Engineering an antibody Fv against Pectinatus deoxyadenosine/deoxycytidine kinase

A helical surface that mixes hydrophobic and charged side chains poses a double problem: a binder must cover the nonpolar groups without leaving nearby charges deprived of both water and partners. The site studied here, on deoxyadenosine/deoxycytidine kinase from Pectinatus, was such a surface.

Target sequence: MIITVVGICASGKSTLVKGLRNFGYDAHNIAQEHSCVQKLWQKNQPDLLILLDAQLVSVQKRRRPSWTQERIDIQHERLLNARENCNLYIQTDTLSIDQVLTKAIDYIKNYHIIAAN

Starting Fv: VH: DVQLQESGPSLVKPSQTLSLTCSVTGDSLRQFGDSWIRKFPGNRLEYMGYVLVKGKTYYNPSLKSRISITRDTSKNQYYLDLNSVTTEDTATYYCANLFDDYWGQGTLVTVSA VL: DIVLTQSPATLSVTPGNSVSLSCRASQSVSKELHWYQQKSHESPRLLIKYAILPASGIPSRFSGSGSGTDFTLSINSVETEDFGMYFCQQDNKNQLTFGGGTKLEIK

Structure prediction before any mutation:
């Protein structure tokens, strides 16, 4: 099962991918937020697509103190196709690294049960 | 926040069916369904089964065909039926969402003649 | 069926000391082992998920370790509110079972 993680800058994509790999999952980060190719996330033909999001305040606090909402909006435009097609959307603003990883593992573990219904 | 509440009779006679309702309120009502857990006198926990939002069920083999867990998604309610009860079914019954760690307060059901 | 054996059955401890609670599975459950706390007259509360991941709002004195068949819940510097029942639970291969529990009580 191939898992692809996309999201805006500072949403925690690399950290989630590292955690998922440590739990034995085939997870990949794709830089969809930097691409004008709307379906770049399809490159590795994922079985699951996870989208991570964060609001401006969190992005500024974590890595991009000089960003404005316009920068976030540009990345969201690049993520529109992924947003419409993702299996799991996580708003990370109030979640710890461990909580984001737990939510992802919960969904992956039960994906085939949830999808079969 | 999500809240779960068990309701139903507190006393059931042997050989009857124990029927409980789990009512769910709050923001995350329909993600992963409902589980039933019971705590016996002496503090032992037994996982009874679950029903997913889309209707798939799992039942503990020790309860075999005595158990049925169903749902009414329009009412945000889940139902436990346990047939042919004996005094050994006396326990505190919990409904729970184990994916998000939401538990009801529990309801004591006594099976007695 | 996967059986979870918890030891000791009862653990008496003076507040401020550290303890470890054991859970042993009859067959490998990988990392799909979770820890719950239940105080008197309360519903169970998730402490640790997937062997090592603290749940939301859990004090840092709680930690989990292990994989496969041998798992440990550690409580560093036990506080008076920590007394109660502790259960391990596994859900490997969609079979959900609880361990028999460890009672943590004041010495």
């Amino acid at each position: 099962m191939i898992i692809t993680v996309v999201g805006i800058c500072a949403s925690g994509k690399s950290t989630l991918v590292k955690g998922l790999r440590n739990f034995g999952y085939d997870a990949h980060n794709i830089a969809q937020e930097h691409s004008c190719v709307q379906k770049l996330w399809q490159k590795n033909q994922p079985d699951l697509l996870i989208l991570l999001d964060a609001q401006l305040v969190s992005v500024q606090k974590r890595r991009r103190p000089s960003w404005t909402q316009e920068r976030i909006d540009i990345q969201h435009e690049r993520l529109l196709n992924a947003r419409e097609n993702c299996n799991l959307y996580i708003q990370t603003d109030t979640l710890s690294i461990d909580q984001v990883l737990t939510k992802a593992i919960d969904y992956i573990k039960n994906y085939h049960i949830i999808a079969a219904n | 926040d999500v809240q779960l509440q068990e309701s139903g009779p507190s006393l059931v006679k042997p050989s009857q069916t124990l029927s409980l309702t789990c009512s769910v309120t709050g923001d995350s009502l329909r993600q992963f369904g409902d589980s039933w857990i019971r705590k016996f006198p002496g503090n032992r926990l037994e996982y009874m089964g679950y029903v997913l939002v889309k209707g798939k069920t799992y039942y503990n083999p020790s309860l075999k065909s005595r158990i049925s867990i169903t749902r009414d998604t329009s009412k945000n309610q889940y139902y436990l039926d346990l047939n042919s009860v004996t005094t050994e079914d006396t326990a505190t019954y919990y409904c729970a969402n184990l994916f998000d760690d939401y538990w009801g307060q529990g309801t004591l059901v006594t099976v007695s003649a | 069926d996967i059986v979870l054996t918890q030891s000791p059955a009862t653990l008496s401890v003076t507040p401020g000391n550290s303890v470890s609670l054991s859970c042993r599975a009859s067959q490998s459950v990988s990392k799909e082992l979770h820890w719950y706390q239940q105080k008197s007259h309360e519903s169970p509360r998730l402490l640790i998920k997937y062997a090592i991941l603290p749940a939301s709002g859990i004090p840092s004195r709680f930690s989990g370790s292990g994989s496969g068949t041998d798992f440990t819940l550690s409580i560093n510097s036990v506080e008076t509110e920590d007394f109660g029942m502790y259960f391990c639970q596994q859900d490997n291969k969609n079979q959900l079972t609880f361990g028999g529990g460890t009672k943590l009580e004041i010495k």

All structures and effects on binding came from computational prediction, and none was measured. Binder residues are labelled HC (heavy chain) or LC (light chain), and unlabelled residues belong to the target. Numbering runs sequentially along each chain. Each mutant was made from and compared with the baseline, the best design up to that point.

1. HC F32Y and LC D91S replaced a phenylalanine with no lasting target contact and an aspartate that formed a salt bridge and a backbone hydrogen bond to Lys109. Predicted binding was essentially unchanged, and the baseline was kept. HC Tyr32 packed against Ile114, while LC Ser91 lost hold of Lys109, so gain and loss may have cancelled.

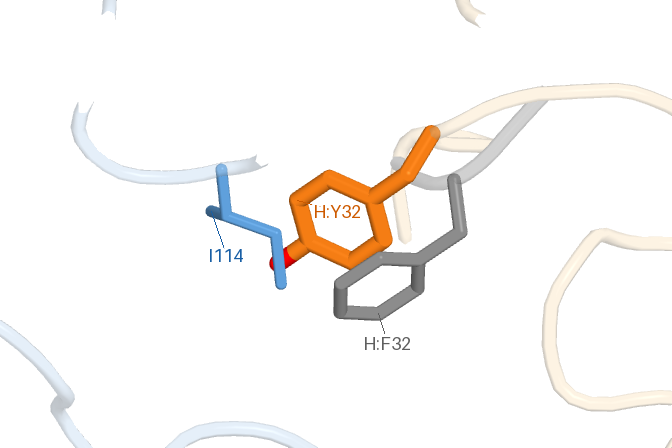
HC F32Y is shown beside Ile114, with the old side chain gray, the new one orange and the target blue. Here and below, any dashes link polar atoms that lie close in one sampled model; some don't hold up in repeat predictions, and the text doesn't count them.

2. HC F99T removed a ring that lay against Asn110, and LC N92K altered a position without steady contact. The mutant scored level with the baseline and was not retained. HC Thr99 rested against Asp106 instead, suggesting that the ring was dispensable, and LC Lys92 found no partner.

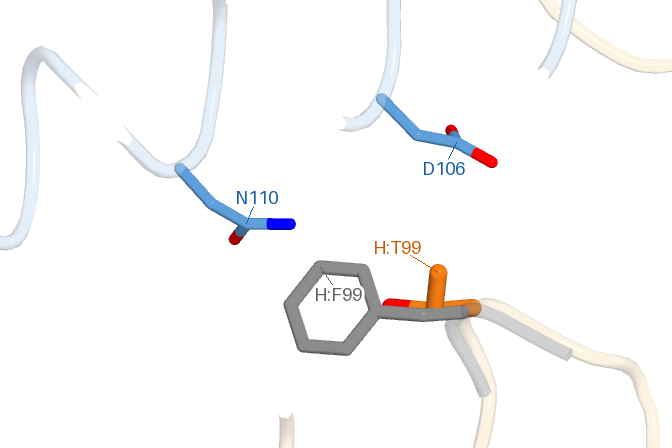
HC F99T is shown with Asp106 and Asn110.

3. HC F32V and HC F99H were combined with LC K49G and LC D91A. HC Phe99 had touched Asn110, while LC Lys49 and LC Asp91 had formed salt bridges to Asp106 and Lys109, respectively. The set was predicted to destabilize the complex greatly, and no reliable binding mode emerged. Since mutant 1 tolerated losing LC Asp91, the missing bridge to Asp106 was a plausible, though unisolated, cause.

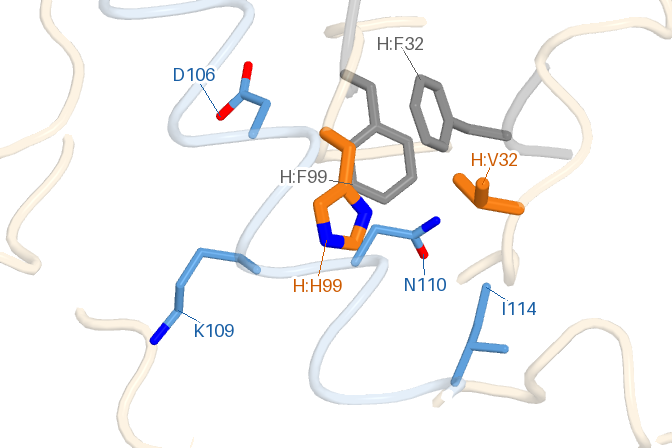
HC F99H and HC F32V are shown with Asp106, Lys109, Asn110 and Ile114.

4. HC F99T and LC D91S changed the partners of Asn110 and Lys109, while LC N94R and LC Q95P changed a residue that grazed Ile113 and its noncontacting neighbor. Predicted binding stayed about the same, and the baseline stood. HC Thr99 again met Asp106, and none of the new LC residues engaged the target. The LC Asp91 salt bridge again appeared expendable.

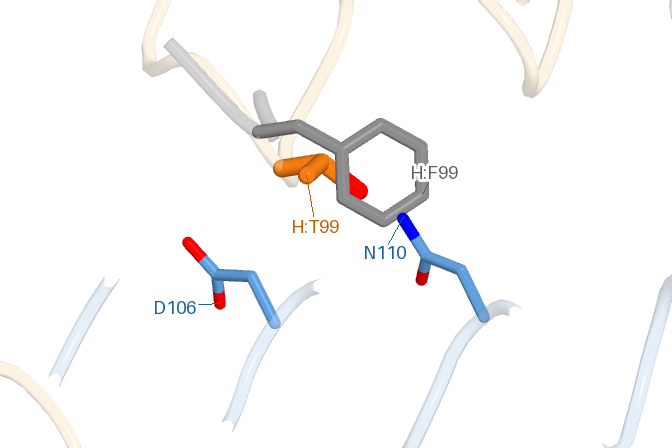
HC F99T is drawn alongside Asp106 and Asn110.

5. HC K54Q, at a noncontacting position, accompanied LC Y50N. This CDR-L2 tyrosine had packed against Phe23, Ile105, Asp106 and Lys109 and hydrogen-bonded to Asp106. The mutant was expected to be a much weaker binder and could not be placed with confidence. Asparagine can form hydrogen bonds, but probably could not replace the broad packing surface of the ring.

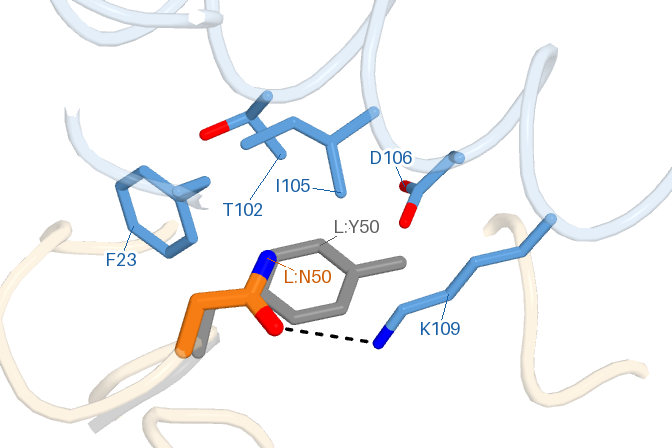
LC Y50N is shown with Phe23, Thr102, Ile105, Asp106 and Lys109.

6. LC Y50W enlarged the same ring, and LC N94Y replaced the asparagine near Ile113. Predicted binding was sharply reduced, with no dependable pose. The indole may have been too bulky, and it lacked the tyrosine hydroxyl, although LC N94Y could also have contributed.

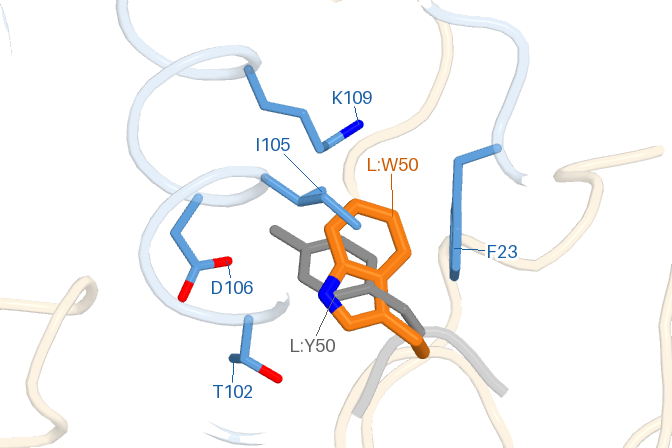
LC Y50W is shown with Phe23, Thr102, Ile105, Asp106 and Lys109.

7. LC E32G and LC D91S removed both acidic partners of Lys109, together with LC Y50N at the tyrosine and LC N94S near Ile113. The mutant scored far below the baseline, and its orientation was uncertain. Losing both carboxylates and the adjacent ring probably left Lys109 little to bind.

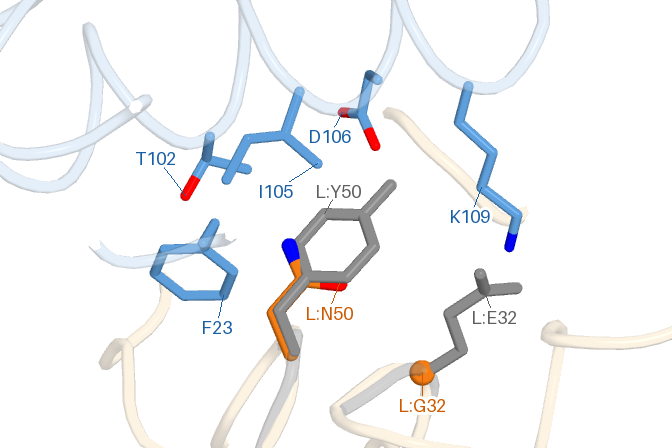
LC Y50N and LC E32G are superimposed on the baseline pose beside Phe23, Thr102, Ile105, Asp106 and Lys109.

8. HC F99T, at the Asn110 contact, was paired with LC P54K, at a proline that brushed Asp98. The pair was predicted to stabilize the complex greatly and became the new baseline. HC Thr99 packed against Asp106 and the backbone of LC Lys54 hydrogen-bonded to Asp98, although LC Asp91 lost its backbone bond to Lys109. Proline lacks an amide hydrogen, so replacing it supplies a donor. Because mutants 2 and 4 carried HC F99T without benefit, LC P54K was the likelier source of the gain, but it was not tested alone.

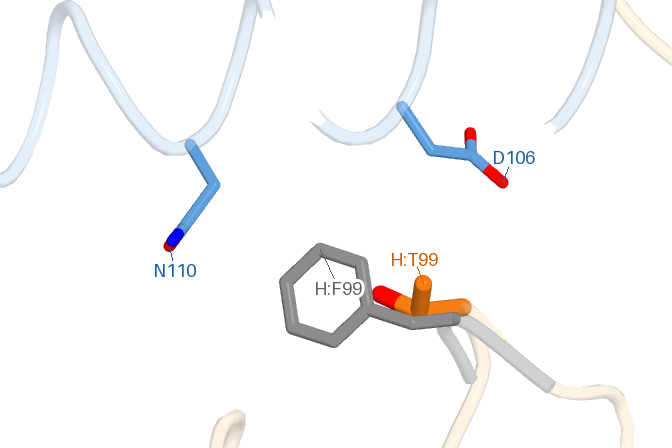
HC F99T is seen with Asp106 and Asn110.

9. HC L52N and HC V53P altered CDR-H2, where the leucine only skimmed Ile113 and the valine had no steady contact. Predicted affinity was about the same, and the pair was not kept. Neither new residue engaged the target, so apparently little was lost or gained.

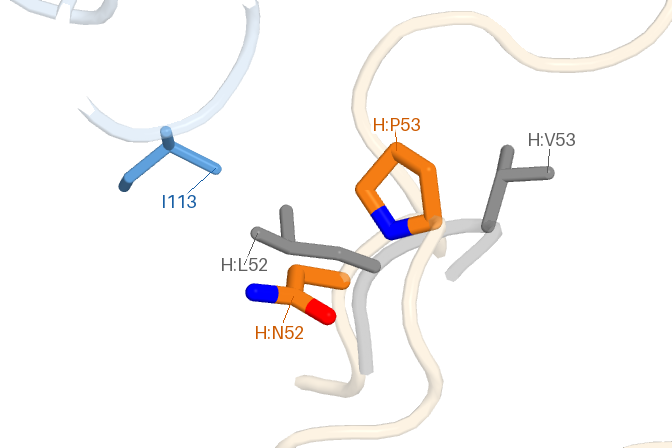
HC L52N and HC V53P are shown with Ile113.

10. LC L53N replaced a leucine nestled among Phe23, Asp98, Leu101 and Thr102, and LC S56Y replaced a serine hydrogen-bonded to Gln99. The substitutions were expected to reduce affinity severely, and no trustworthy pose was found. A polar amide probably suited the largely nonpolar patch poorly, and the bulky tyrosine may have disrupted the bond to Gln99.

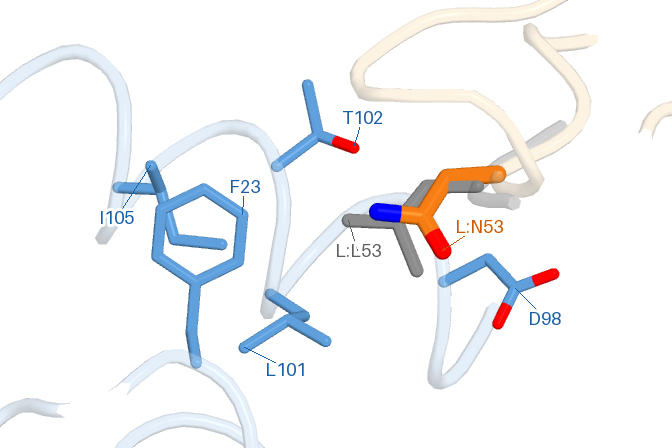
LC L53N is shown with Phe23, Asp98, Leu101, Thr102 and Ile105.

11. HC Q31L, HC G33A and HC V53P changed noncontacting residues, while LC E32D shortened an acid paired with Lys109. Predicted binding was improved, and all four substitutions were carried forward. LC Asp32 kept the salt bridge, LC Asp91 lost its own, and the new HC residues made no steady contacts. The contacts therefore did not explain the gain, which may have reflected loop conformation.

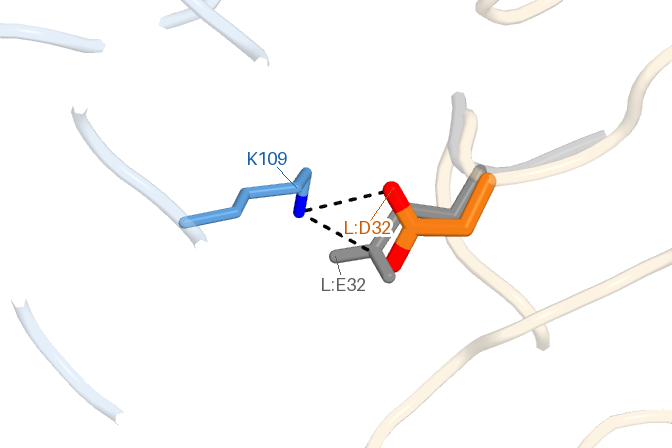
LC E32D is shown with Lys109.

12. HC T57V and LC Q95H affected positions without steady target partners. The mutant scored about even with the baseline and was set aside. Neither new residue engaged the target, and HC Lys56 lost its packing against Asn117, suggesting that this contact mattered little.

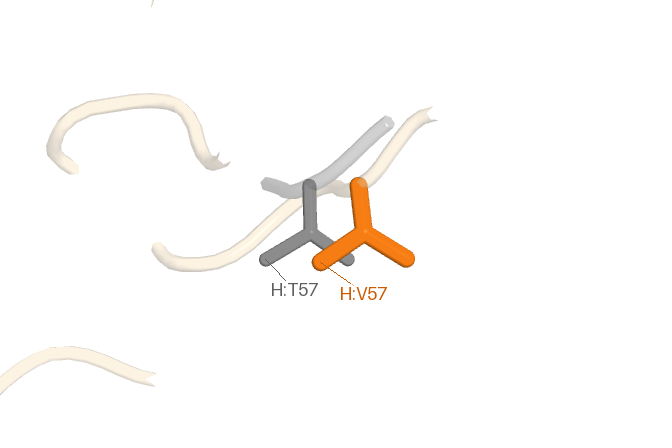
HC T57V is shown with no target residue close enough to draw.

13. HC K56Q, LC D32W, LC K49L and LC Y50H replaced, respectively, the Asn117 contact, the salt bridges to Lys109 and Asp106, and the tyrosine lying against both of those charged residues. The mutant was expected to be a far weaker binder and had no well-defined pose. The loss of charge pairing and tyrosine packing was probably responsible, but their effects could not be separated.

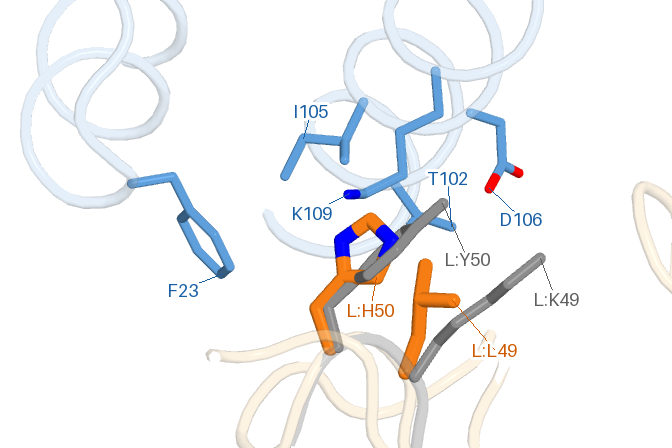
LC Y50H and LC K49L are superimposed on the baseline pose beside Phe23, Thr102, Ile105, Asp106 and Lys109.

14. LC L53F changed the leucine on the Phe23 patch, and LC S56Y changed the serine bonded to Gln99. Predicted binding was greatly reduced. LC Phe53 kept the leucine's partners, but LC Tyr56 only grazed Gln99. Despite some new contacts elsewhere, LC Lys49 lost Thr102, LC Ile52 lost Phe23, and LC Lys54 lost its bond to Asp98. The larger rings may have unseated CDR-L2. Since mutant 10 also carried LC S56Y, that substitution could have driven both results.

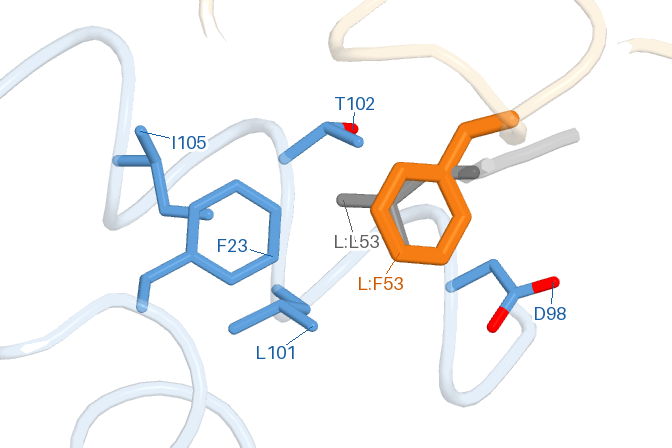
LC L53F is shown with Phe23, Asp98, Leu101, Thr102 and Ile105.

15. HC L52N replaced a leucine that by now packed against Ile113, and HC D100L removed a noncontacting acid from CDR-H3. The pair was expected to enhance affinity and became the baseline. HC Asn52 hydrogen-bonded to Asn117 and the backbone of Ile113. HC Tyr50 packed against Ile113 and HC Phe32 moved from Asn110 to Ile114, although HC Lys56 left Asn117 and HC Arg30 approached the like-charged Lys103. An amide suits the exposed carbonyls at a helix end, yet HC Asn52 had made no such bonds in mutant 9. Any benefit from it thus probably depended on HC D100L or on substitutions inherited from mutant 11.

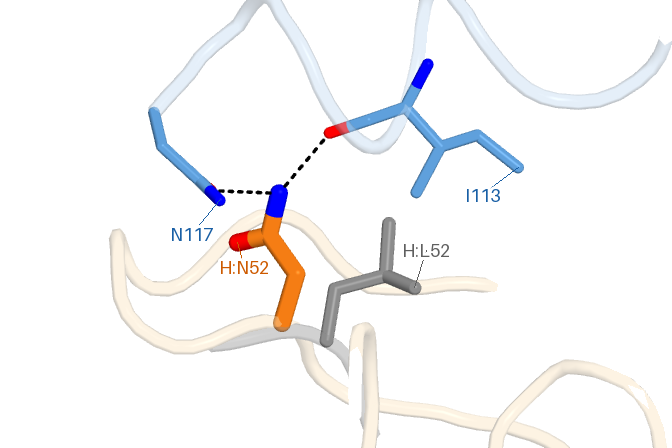
HC L52N is shown with Ile113 and Asn117.

16. HC Y50S removed a ring lying on Ile113, HC P53S and HC K56F altered glancing contacts near the helix end, and LC L53S removed the leucine from the Phe23 patch. The mutant scored far below the baseline. The pose shifted, with HC Ser53 hydrogen-bonding to Asn110 and LC Ser53 to Asp98. HC Ser50 and HC Phe56 only brushed Ile113, and HC Phe32 lost Ile114. The new polar bonds apparently could not repay the lost hydrophobic packing.

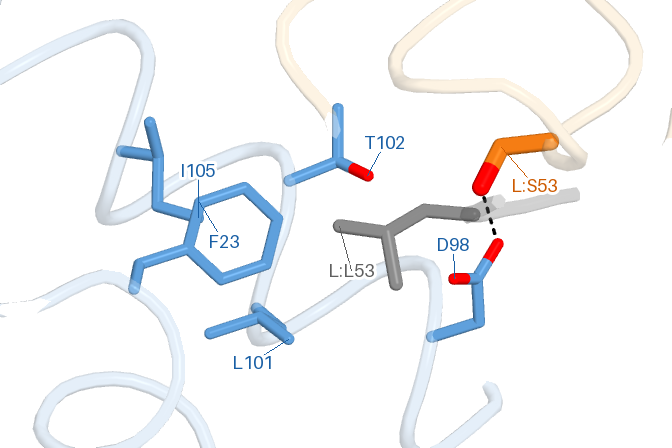
LC L53S is shown with Phe23, Asp98, Leu101, Thr102 and Ile105.

The best design was mutant 15, which had a confidently modelled interface and was expected to be a much stronger binder than the starting Fv. It carried HC Q31L, G33A, L52N, V53P, F99T and D100L, together with LC E32D and P54K.

Final Fv: VH: DVQLQESGPSLVKPSQTLSLTCSVTGDSLRLFADSWIRKFPGNRLEYMGYVNPKGKTYYNPSLKSRISITRDTSKNQYYLDLNSVTTEDTATYYCANLTLDYWGQGTLVTVSA VL: DIVLTQSPATLSVTPGNSVSLSCRASQSVSKDLHWYQQKSHESPRLLIKYAILKASGIPSRFSGSGSGTDFTLSINSVETEDFGMYFCQQDNKNQLTFGGGTKLEIK

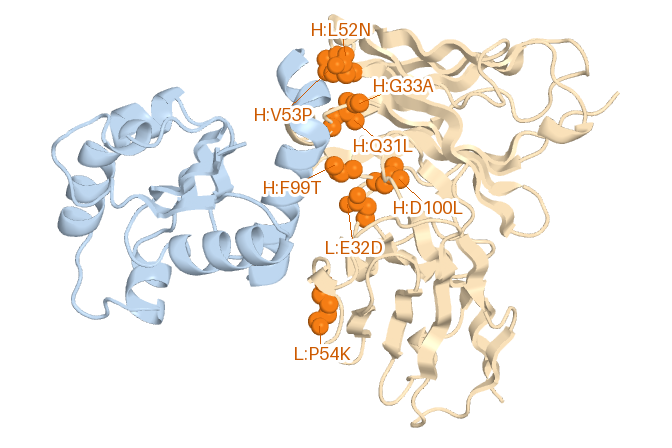
The final complex is shown with the target pale blue, the binder pale orange and the substituted side chains as orange spheres.

The predictions favored an interface centered on CDR-L2, with tyrosine at LC 50 to pack along the helix and bond to Asp106, and leucine at LC 53 to cover Phe23 and Leu101. Around this core they favored lysine at LC 49 for Asp106, an acid at LC 32 for Lys109, a free backbone amide at LC 54 for Asp98, and a small hydroxyl side chain at LC 56 for Gln99. At the helix end, the preferred design placed aromatic HC Phe32 and HC Tyr50 on Ile114 and Ile113, with HC Asn52 supplying hydrogen bonds. LC 91 and HC 99 tolerated small polar residues. Although substitutions were always tested in groups, the predictions argued against replacing LC Tyr50, making LC 53 polar, crowding CDR-L2 with larger rings, or removing the charges at LC 32 and LC 49.